# Reading an antibody interface through its substitutions

The target is a PE domain-containing protein from Actinomycetes.

Target sequence, possibly a single domain of the protein: MSQPMEDRTMTANQARTEFVATCNEIIEIELVLGFLDQAITNSLNTAEPVVALSNDKVAMHASNAFWQLLDLYREASNRCLDLYAARDYAHAVIVSASAGQSSTDTYVSNPTERITQ

Starting antibody Fv: VH: QVQLQQSGPRLVRPSQTLSLTCAISGDSVSTSGIAWSWIRQSPSRGLEWLGRTFYYGRWHNDYAVSVKSRITVNPDTSRNQFTLQLNSVTPEDTALYYCARGPGSLLGLLFGSFDYWGQGTLVTVSS VL: QSALTQPASVSGSPGQSITISCTGTSSGFRDLTYVNWYQQHPDKAPKVLLYEDNKRPSGVSSRFSGSKSGNTASLTISGLQAEDQADYHCSSSRLIIVQVFGGGTKLTVL

Structure prediction before any mutation:
């Protein structure tokens, strides 16, 4: 999942493209998080009493379903946090290029690209 | 009643791995839905949560984005403790490190408080 | 990760009330959830003062109260006492995964 060790920075044009794509994915993942948050809340209100009162297969499946919802939420949250970091990096490159005006190449350290595979 | 006792080296060289241990008494590291966290404090960045481990159906880990490529937090159920390993340290990792219990329940995944803290370990990263 | 903004310092005289703010950024969905507050005396670990915006753990004085409106949480200390001189930190969670802290507020009791 990590990026190469080479610290290659984005160009301003690459940063603009990545910023738009990242913002679009953030919109989608935040909608998914909203649905999962509601599902988790509903499951808490109904599953905990069932699990507390029974150790039958039904209670075990309800607990597993809640656990799976929680894992999906955590996975989406981690992706969303990575997208926020990528958005912020691309934005910093764009801002630096605007301060330099006609320059098309701006070097900004990419904190998310420090992750090795 | 719950007490967290930290141990580990106080000086670490750059590029090495920082390793700290937090021993738990009055609770179990494997208590379902109770998280066990590492937090550090420096003058330049204040308090900074690093990561956690917790058991709920299976073991889970969550890590701060800023360190997730270098950090591991592991439970040790036989010794009732949990550990921090932070790889490839630099002087910017110099800080006072705390272990803490929390956040601690299914609702605590949303609400996050740290109700018991270790004594703190000042770790200096320098050559 | 987003920062929570606190004033660097506040001061007050014994018996007065003071308020410490904690403001989240609007950089992402649900950046400011429930807010927790910690008190930290010199050379000591932080101690939870309030959780879930305004709830007090057993043993915490009712002089400490919390509120939240929009993207700003507030800790109010009424009847200020000399032993209230400490650092105060707010925290919240981002997407139930990442915990974030404010920069801390040093309270001086004059």
């Amino acid at each position: 999942m990590s990026q190469p060790m080479e610290d290659r920075t984005m160009t301003a044009n690459q940063a603009r493209t990545e910023f738009v794509a990242t913002c679009n994915e953030i919109i989608e993942i935040e909608l998914v998080l909203g649905f999962l948050d509601q599902a988790i809340t509903n499951s808490l209100n109904t599953a905990e009493p069932v699990v507390a009162l029974s150790n039958d297969k039904v209670a075990m499946h309800a607990s597993n379903a809640f656990w799976q919802l929680l894992d999906l939420y955590r996975e989406a949250s981690n992706r969303c946090l990575d997208l926020y970091a990528a958005r912020d990096y691309a934005h910093a490159v764009i801002v630096s290029a605007s301060a330099g005006q006609s320059s098309t190449d701006t070097y900004v350290s990419n904190p998310t690209e420090r992750i090795t595979q | 009643q719950v007490q967290l006792q930290q141990s580990g080296p106080r000086l670490v060289r750059p590029s090495q791995t920082l390793s700290l241990t937090c021993a738990i008494s009055g609770d179990s590291v494997s208590t379902s839905g109770i998280a066990w966290s590492w937090i550090r404090q420096s003058p330049s960045r204040g308090l900074e949560w690093l990561g956690r481990t917790f058991y709920y159906g299976r073991w889970h880990n969550d890590y701060a984005v800023s360190v997730k490529s270098r950090i591991t937090v592991n439970p040790d159920t036989s010794r009732n403790q949990f550990t921090l390993q932070l790889n490839s340290v630099t002087p910017e990792d110099t800080a006072l490190y705390y272990c803490a219990r929390g956040p601690g329940s299914l609702l605590g995944l949303l609400f996050g408080s740290f109700d018991y803290w270790g004594q703190g370990t000042l770790v200096t990263v320098s050559s | 990760q987003s920062a929570l903004t606190q004033p660097a310092s506040v001061s007050g005289s014994p018996g007065q009330s003071i308020t410490i703010s904690c403001t989240g950024t609007s950089s992402g969905f649900r950046d400011l959830t429930y807010v927790n507050w910690y008190q930290q005396h010199p050379d000591k670990a932080p101690k939870v003062l309030l959780y879930e915006d305004n709830k007090r753990p057993s043993g915490v004085s009712s002089r400490f109260s919390g509120s939240k409106s929009g993207n700003t949480a507030s800790l109010t200390i009424s009847g200020l006492q000399a032993e209230d001189q400490a650092d105060y930190h707010c925290s919240s969670s981002r997407l139930i995964i990442v915990q974030v802290f404010g920069g801390g507020t040093k309270l001086t009791v004059l």

All structures and binding effects here are computed, not measured.

## Mutant 1

Q: What do L:F29R and L:L95G do to the starting design? (H: and L: mark the antibody's heavy and light chains, each numbered sequentially; target residues have no prefix.)

A: Predicted binding is about unchanged. The start has no reliably modelled placement, so there are no earlier contacts to compare. L:Arg29 in CDR-L1 finds no lasting partner, and L:Gly95 in CDR-L3 only grazes Asp37. The start remains the parent, the design on which the next mutant is built.

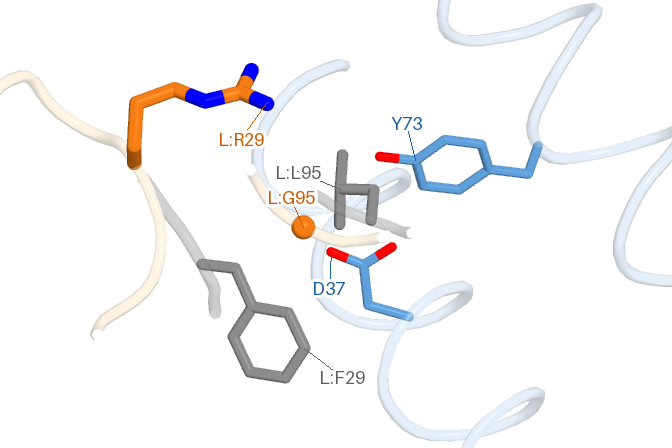
L:L95G and L:F29R with the parent overlaid on the new pose, showing old side chains in gray, new ones in orange, and target Asp37 and Tyr73 in blue. In every panel, a dashed line is a polar contact in that particular model; the description keeps to bonds found in a majority of the models.

## Mutant 2

Q: What happens with H:Y56F and H:H60L, both in CDR-H2?

A: The predicted effect is positive, and this becomes the parent. Where the placement was uncertain, H:Phe56 now rests against Val58, Trp67 and Leu70, while H:Leu60 brushes Arg74. A ring without a hydroxyl plausibly suits that hydrophobic patch, though either substitution could be responsible.

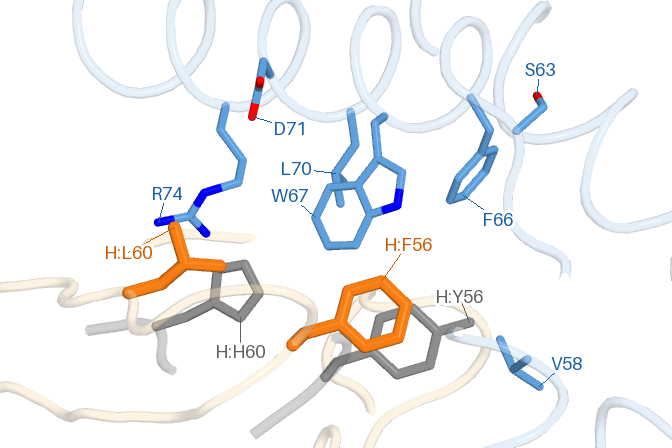
H:Y56F and H:H60L with target Val58, Trp67, Leu70 and Arg74.

## Mutant 3

Q: How does a second substitution at one of those sites, H:L60F, fare?

A: Predicted binding is improved, and H:Phe60 is carried forward. Leucine only skimmed Arg74, whereas the ring packs against Trp67, Leu70 and Arg74, probably helped by its broad, flat face. The antibody shifts, bringing H:Leu107 onto Leu70 and taking L:Ile97 off Asn78.

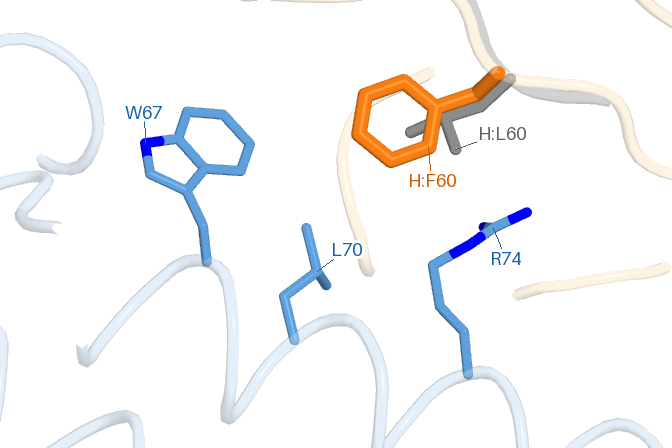
H:L60F with target Trp67, Leu70 and Arg74.

## Mutant 4

Q: What does H:F54E do in the same loop?

A: It reduces predicted binding, so the parent stays. H:Phe54 lightly touches Arg74, but glutamate makes no stable target contact despite its complementary charge. So small a change in contacts does not fully explain the result.

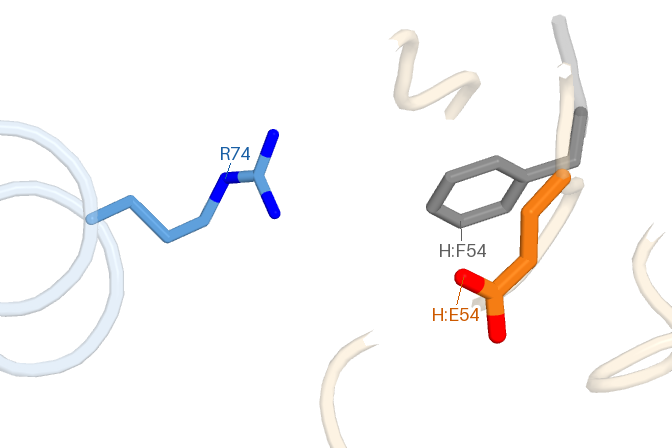
H:F54E with target Arg74.

## Mutant 5

Q: What about H:R58W in CDR-H2 with H:G108I in CDR-H3?

A: The pair has a negative predicted effect and is dropped. H:Arg58 forms a salt bridge with Asp71, albeit near the like charge of Arg74, and H:Gly108 grazes Val51. Neither replacement holds a target contact. H:Leu107 also leaves Phe66, and L:Ser27 loses its hydrogen bond to Arg87. The missing salt bridge may matter, but its share cannot be separated out.

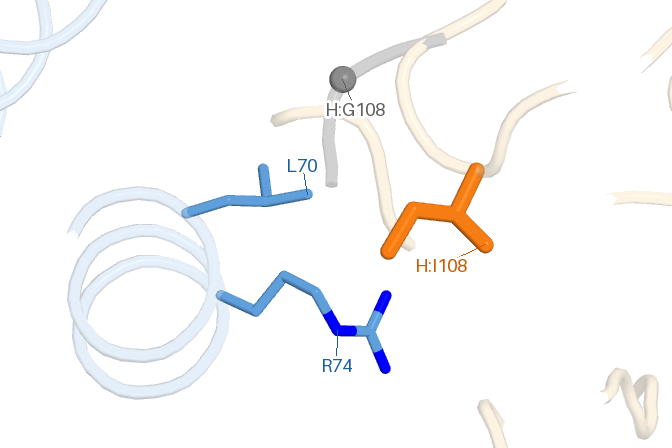
H:G108I with target Leu70 and Arg74, the parent overlaid on the new pose.

## Mutant 6

Q: How do H:N61Y and H:L110I compare with the parent?

A: Predicted binding is essentially unchanged, and neither is kept. In CDR-H2, H:Tyr61 retains the hydrogen bond that H:Asn61 makes to Arg74, presumably because it runs through the backbone. In CDR-H3, H:Ile110 gives up only the faint contact of H:Leu110 with Val51.

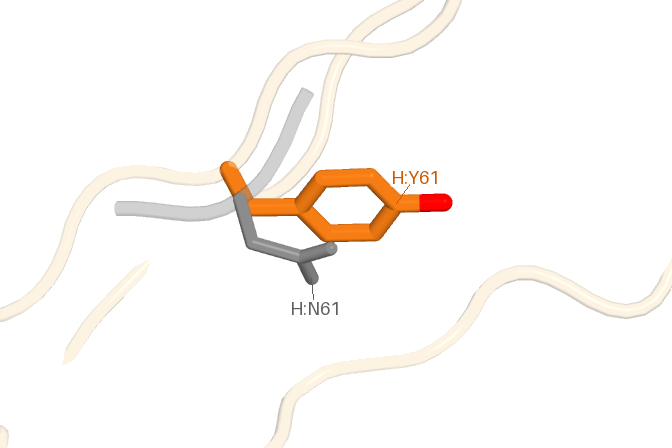
H:N61Y, with no target residue near enough to draw.

## Mutant 7

Q: What follows from L:I96R in CDR-L3?

A: The predicted effect is positive, making this the new parent. L:Ile96 lay against Val51 and Tyr73; arginine instead forms a salt bridge with Asp37 and a hydrogen bond to Tyr73. Its long reach and charged tip appear to suit these polar groups.

The pose also adjusts. H:Ser32 gains a hydrogen bond to Asp56, H:Phe56 reaches Phe66, and H:Leu106 meets Val50, while H:Leu107 leaves Leu70 and L:Ser27 loses its bond to Arg87.

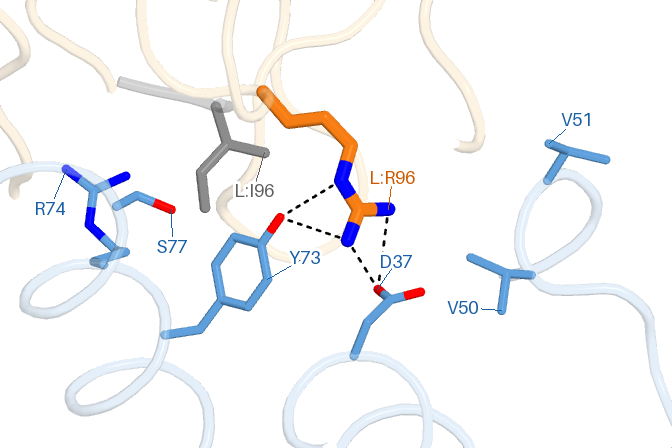
L:I96R with target Asp37, Val51 and Tyr73.

## Mutant 8

Q: What if H:F56Y is combined with H:G108Y?

A: Predicted binding is reduced, and the parent stands. H:Phe56 nestles among Asn55, Val58, Ala59, Phe66, Trp67 and Leu70, but tyrosine keeps only Val58. H:Tyr108 trades glycine's backbone hydrogen bond to Arg74 for packing against Asp37 and Ile40. The antibody moves, parting H:Ser32 from Asp56 and H:Leu106 from Val50 and Val51. Either substitution could drive this.

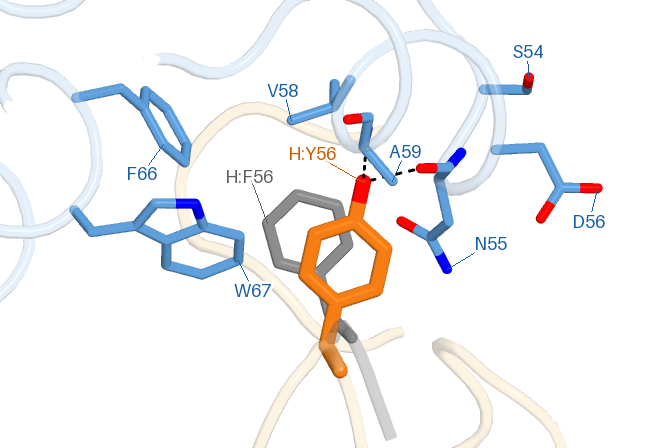
H:F56Y with target Asn55, Val58, Ala59, Phe66 and Trp67.

## Mutant 9

Q: How does the design respond to H:F60H?

A: The predicted effect is strongly negative, so phenylalanine stays. Its packing against Leu70 and Arg74 dwindles to a light touch on Arg74, and H:Leu106 loses Val50 and Val51. New backbone hydrogen bonds from L:Phe29 to Glu30 and Tyr84 do not compensate. Together with the leucine variant, this suggests that the site prefers a large, nonpolar ring.

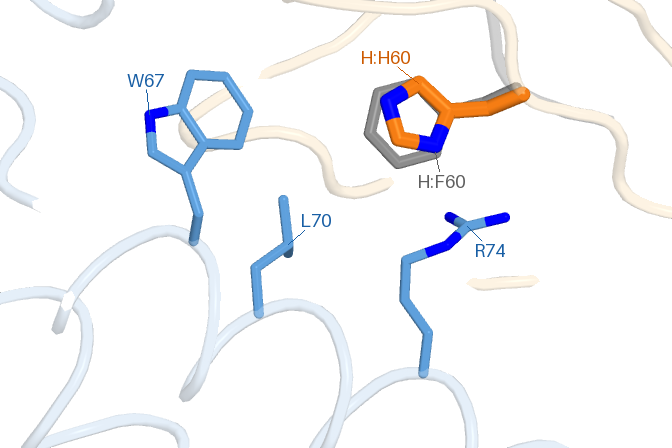
H:F60H with target Trp67, Leu70 and Arg74.

## Mutant 10

Q: What comes of L:I97L in CDR-L3?

A: Predicted binding is roughly unchanged, and the parent is retained. L:Ile97 sits against Ser77 and Leu81, and leucine adds Arg74 and Asn78. H:Phe60 also picks up Trp67, and L:Leu95 makes a backbone hydrogen bond to Ser77. The contacts do not explain why these additions bring no clear gain.

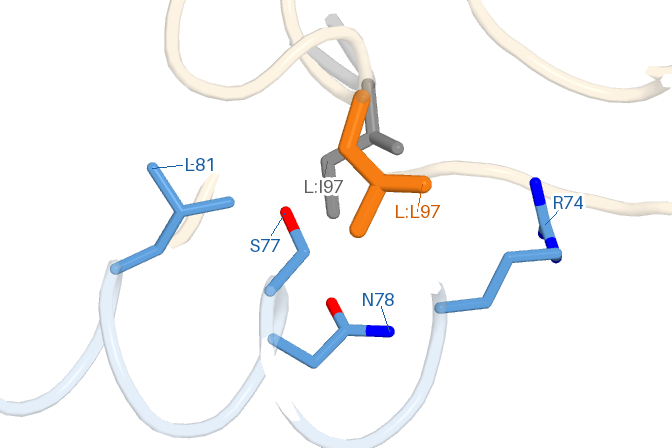
L:I97L with target Arg74, Ser77, Asn78 and Leu81.

## Mutant 11

Q: What is the effect of H:F56Q?

A: Predicted binding is reduced, so glutamine is set aside. It just reaches Trp67, where phenylalanine covered the patch around Val58, Phe66 and Leu70 as well. The pose changes and H:Leu107 loses Val50. A flexible, polar amide seems a poor match for this largely hydrophobic surface.

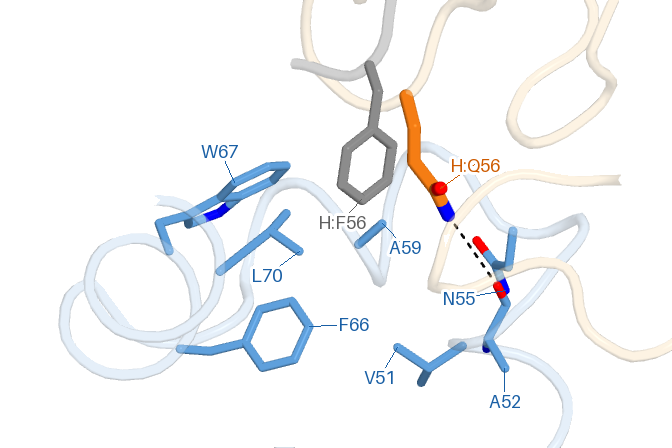
H:F56Q with target Asn55, Ala59, Phe66, Trp67 and Leu70.

## Mutant 12

Q: How does H:S105G in CDR-H3 turn out?

A: Its predicted effect is negative, and serine remains. The backbone hydrogen bond to Asn55 disappears, H:Ser32 loses Asp56, and H:Leu106 swaps Val50 and Val51 for Leu70, although L:Ser27 regains its bond to Arg87. Glycine can make backbone bonds too, so the cause may be a looser loop.

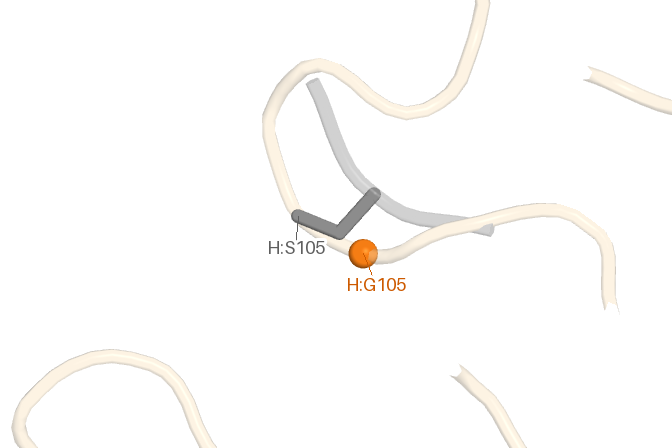
H:S105G, with no target residue in drawing range.

## Mutant 13

Q: What does H:S32Y do in CDR-H1?

A: It leaves predicted binding reduced and is not kept. Serine's hydrogen bond to Asp56 gives way to tyrosine packing against Asn55 and Ala59. As the antibody repositions, L:Arg96 settles against Tyr73, but H:Phe56 loses Ala59 and Phe66, and H:Leu106 loses Val50. The new ring may compete with H:Phe56 for space.

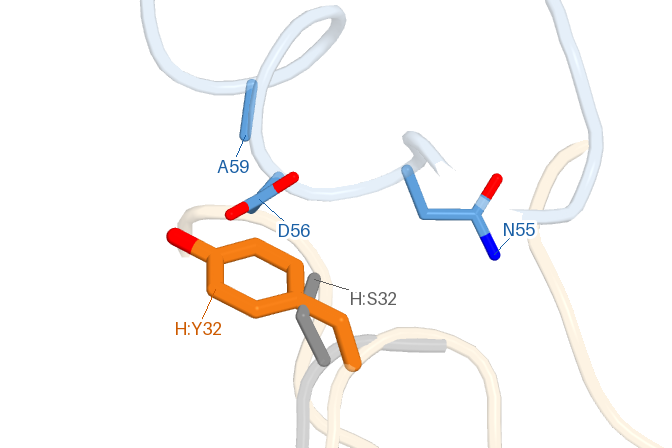
H:S32Y with target Asn55, Asp56 and Ala59.

## Mutant 14

Q: And H:L109Y in CDR-H3?

A: The predicted effect is negative, leaving the parent in place. Leucine lies against Leu70 and Tyr73, while tyrosine merely skims Asp37 and Val51. H:Leu106 comes off Val50 and Val51, and H:Gly108 loses its bond to Arg74. The larger side chain probably does not fit where leucine sits.

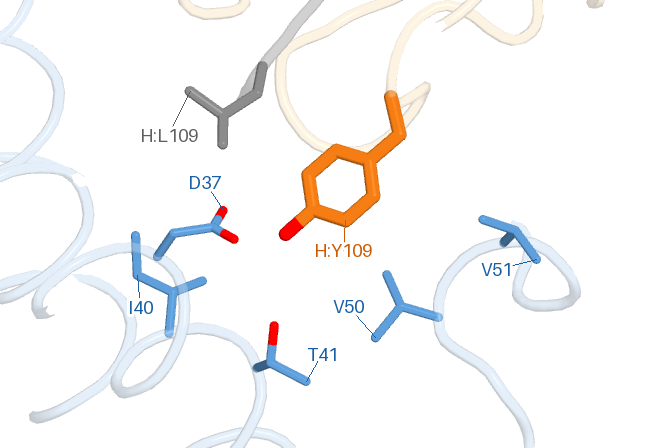
H:L109Y with target Asp37, Val50 and Val51, the parent overlaid on the new pose.

## Mutant 15

Q: Where does H:F56I stand against the parent?

A: Predicted binding is sharply reduced, and H:Phe56 stays. The ring's broad packing shrinks to glancing contacts with Asn55, Ala59 and Trp67. H:Leu106 loses Val50 and Val51, and H:Gly108 loses Arg74, though L:Ser27 gains hydrogen bonding to Arg87. Hydrophobicity alone appears insufficient: a short, branched side chain lacks the ring's reach and flat face.

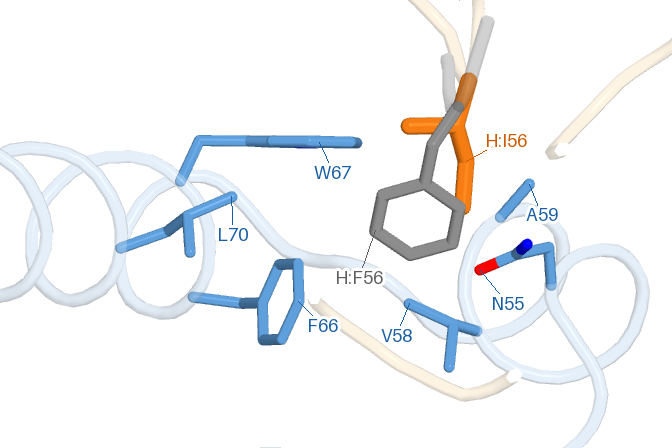
H:F56I with target Asn55, Val58, Ala59, Phe66, Trp67 and Leu70.

## Mutant 16

Q: What happens when H:L109V accompanies L:L95S?

A: The pair has a large negative predicted effect and is discarded. H:Val109 no longer holds Leu70 and Tyr73. L:Leu95 fits among Leu33, Ser77, Cys80, Leu81 and Tyr84, of which serine retains only Leu81. H:Leu106 also loses Val51, and H:Gly108 its bond to Arg74. Shorter side chains likely bury less nonpolar surface, but neither substitution can be singled out.

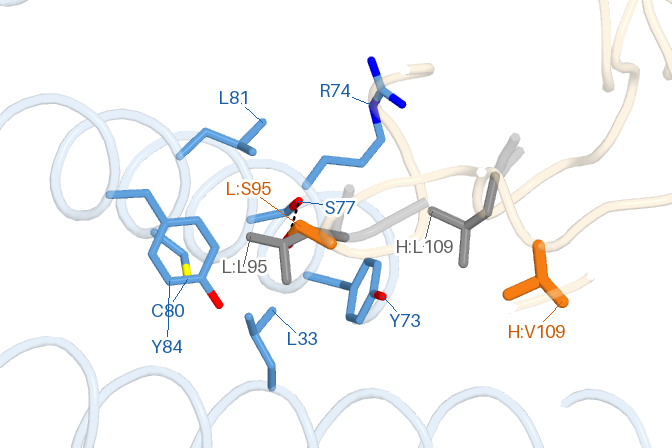
L:L95S and H:L109V with target Leu33, Tyr73, Ser77, Cys80, Leu81 and Tyr84.

## Mutant 17

Q: What does H:G108S do on its own?

A: Predicted binding is reduced, so glycine is retained. Its backbone hydrogen bond to Arg74 is lost, and serine finds no steady partner. H:Leu106 leaves Val50 and Val51, and H:Leu109 leaves Leu70, while L:Arg96 gains packing against Tyr73. Glycine may permit a loop shape that side chains disfavor, which also fits the paired mutants carrying isoleucine or tyrosine here.

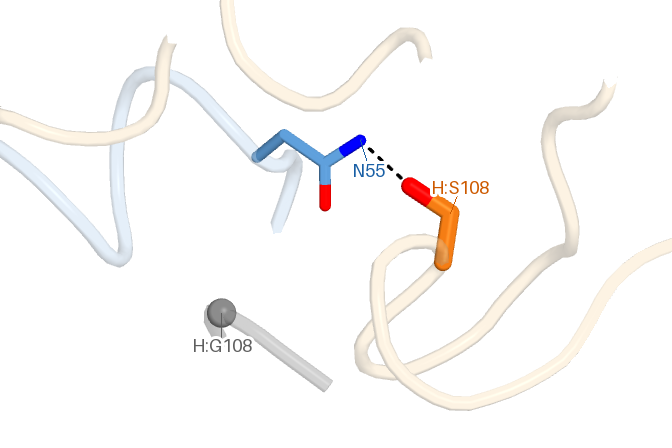
H:G108S with target Asn55, the parent overlaid on the new pose.

## What this target wants from a binder

The best design is mutant 7, with a confidently modelled interface and predicted binding greatly improved over the start. It carries H:Y56F, H:H60F (by way of leucine) and L:I96R.

Final sequence: VH: QVQLQQSGPRLVRPSQTLSLTCAISGDSVSTSGIAWSWIRQSPSRGLEWLGRTFYFGRWFNDYAVSVKSRITVNPDTSRNQFTLQLNSVTPEDTALYYCARGPGSLLGLLFGSFDYWGQGTLVTVSS VL: QSALTQPASVSGSPGQSITISCTGTSSGFRDLTYVNWYQQHPDKAPKVLLYEDNKRPSGVSSRFSGSKSGNTASLTISGLQAEDQADYHCSSSRLRIVQVFGGGTKLTVL

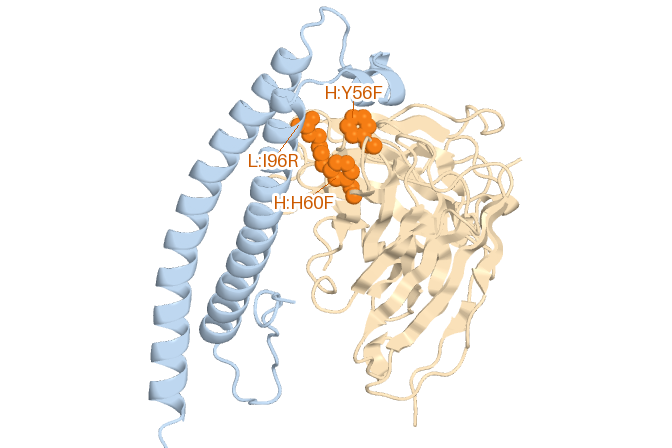
The whole final complex, with the target in pale blue, the antibody in pale orange, and side chains that differ from the start as orange spheres.

On this mostly helical site, the predictions favor nonpolar aromatic rings in CDR-H2: H:Phe56 on the patch around Val58, Phe66 and Trp67, and H:Phe60 against Leu70 and Arg74. They also favor a long, positive side chain, L:Arg96, facing Asp37 and Tyr73. The model has further salt bridges from H:Arg58 to Asp71, and from framework residues H:Asp62 and H:Lys68 to Arg74 and Asp82 respectively, though none is tested alone.

Leucines supply much of the remaining packing: H:Leu106 and H:Leu107 around Val50, H:Leu109 on Leu70 and Tyr73, and L:Leu95 near Leu33 and Leu81. Many mutants with reduced predicted binding pull H:Leu106 away from Val50 or Val51, so that packing looks worth preserving. Small residues are favored at the hydrogen-bonding positions H:Ser32, H:Ser105 and H:Gly108.

The predictions argue against polar or aliphatic replacements for H:Phe56 and H:Phe60, glutamate in place of H:Phe54, tyrosine in place of H:Ser32 or H:Leu109, glycine in place of H:Ser105, and adding a side chain to H:Gly108.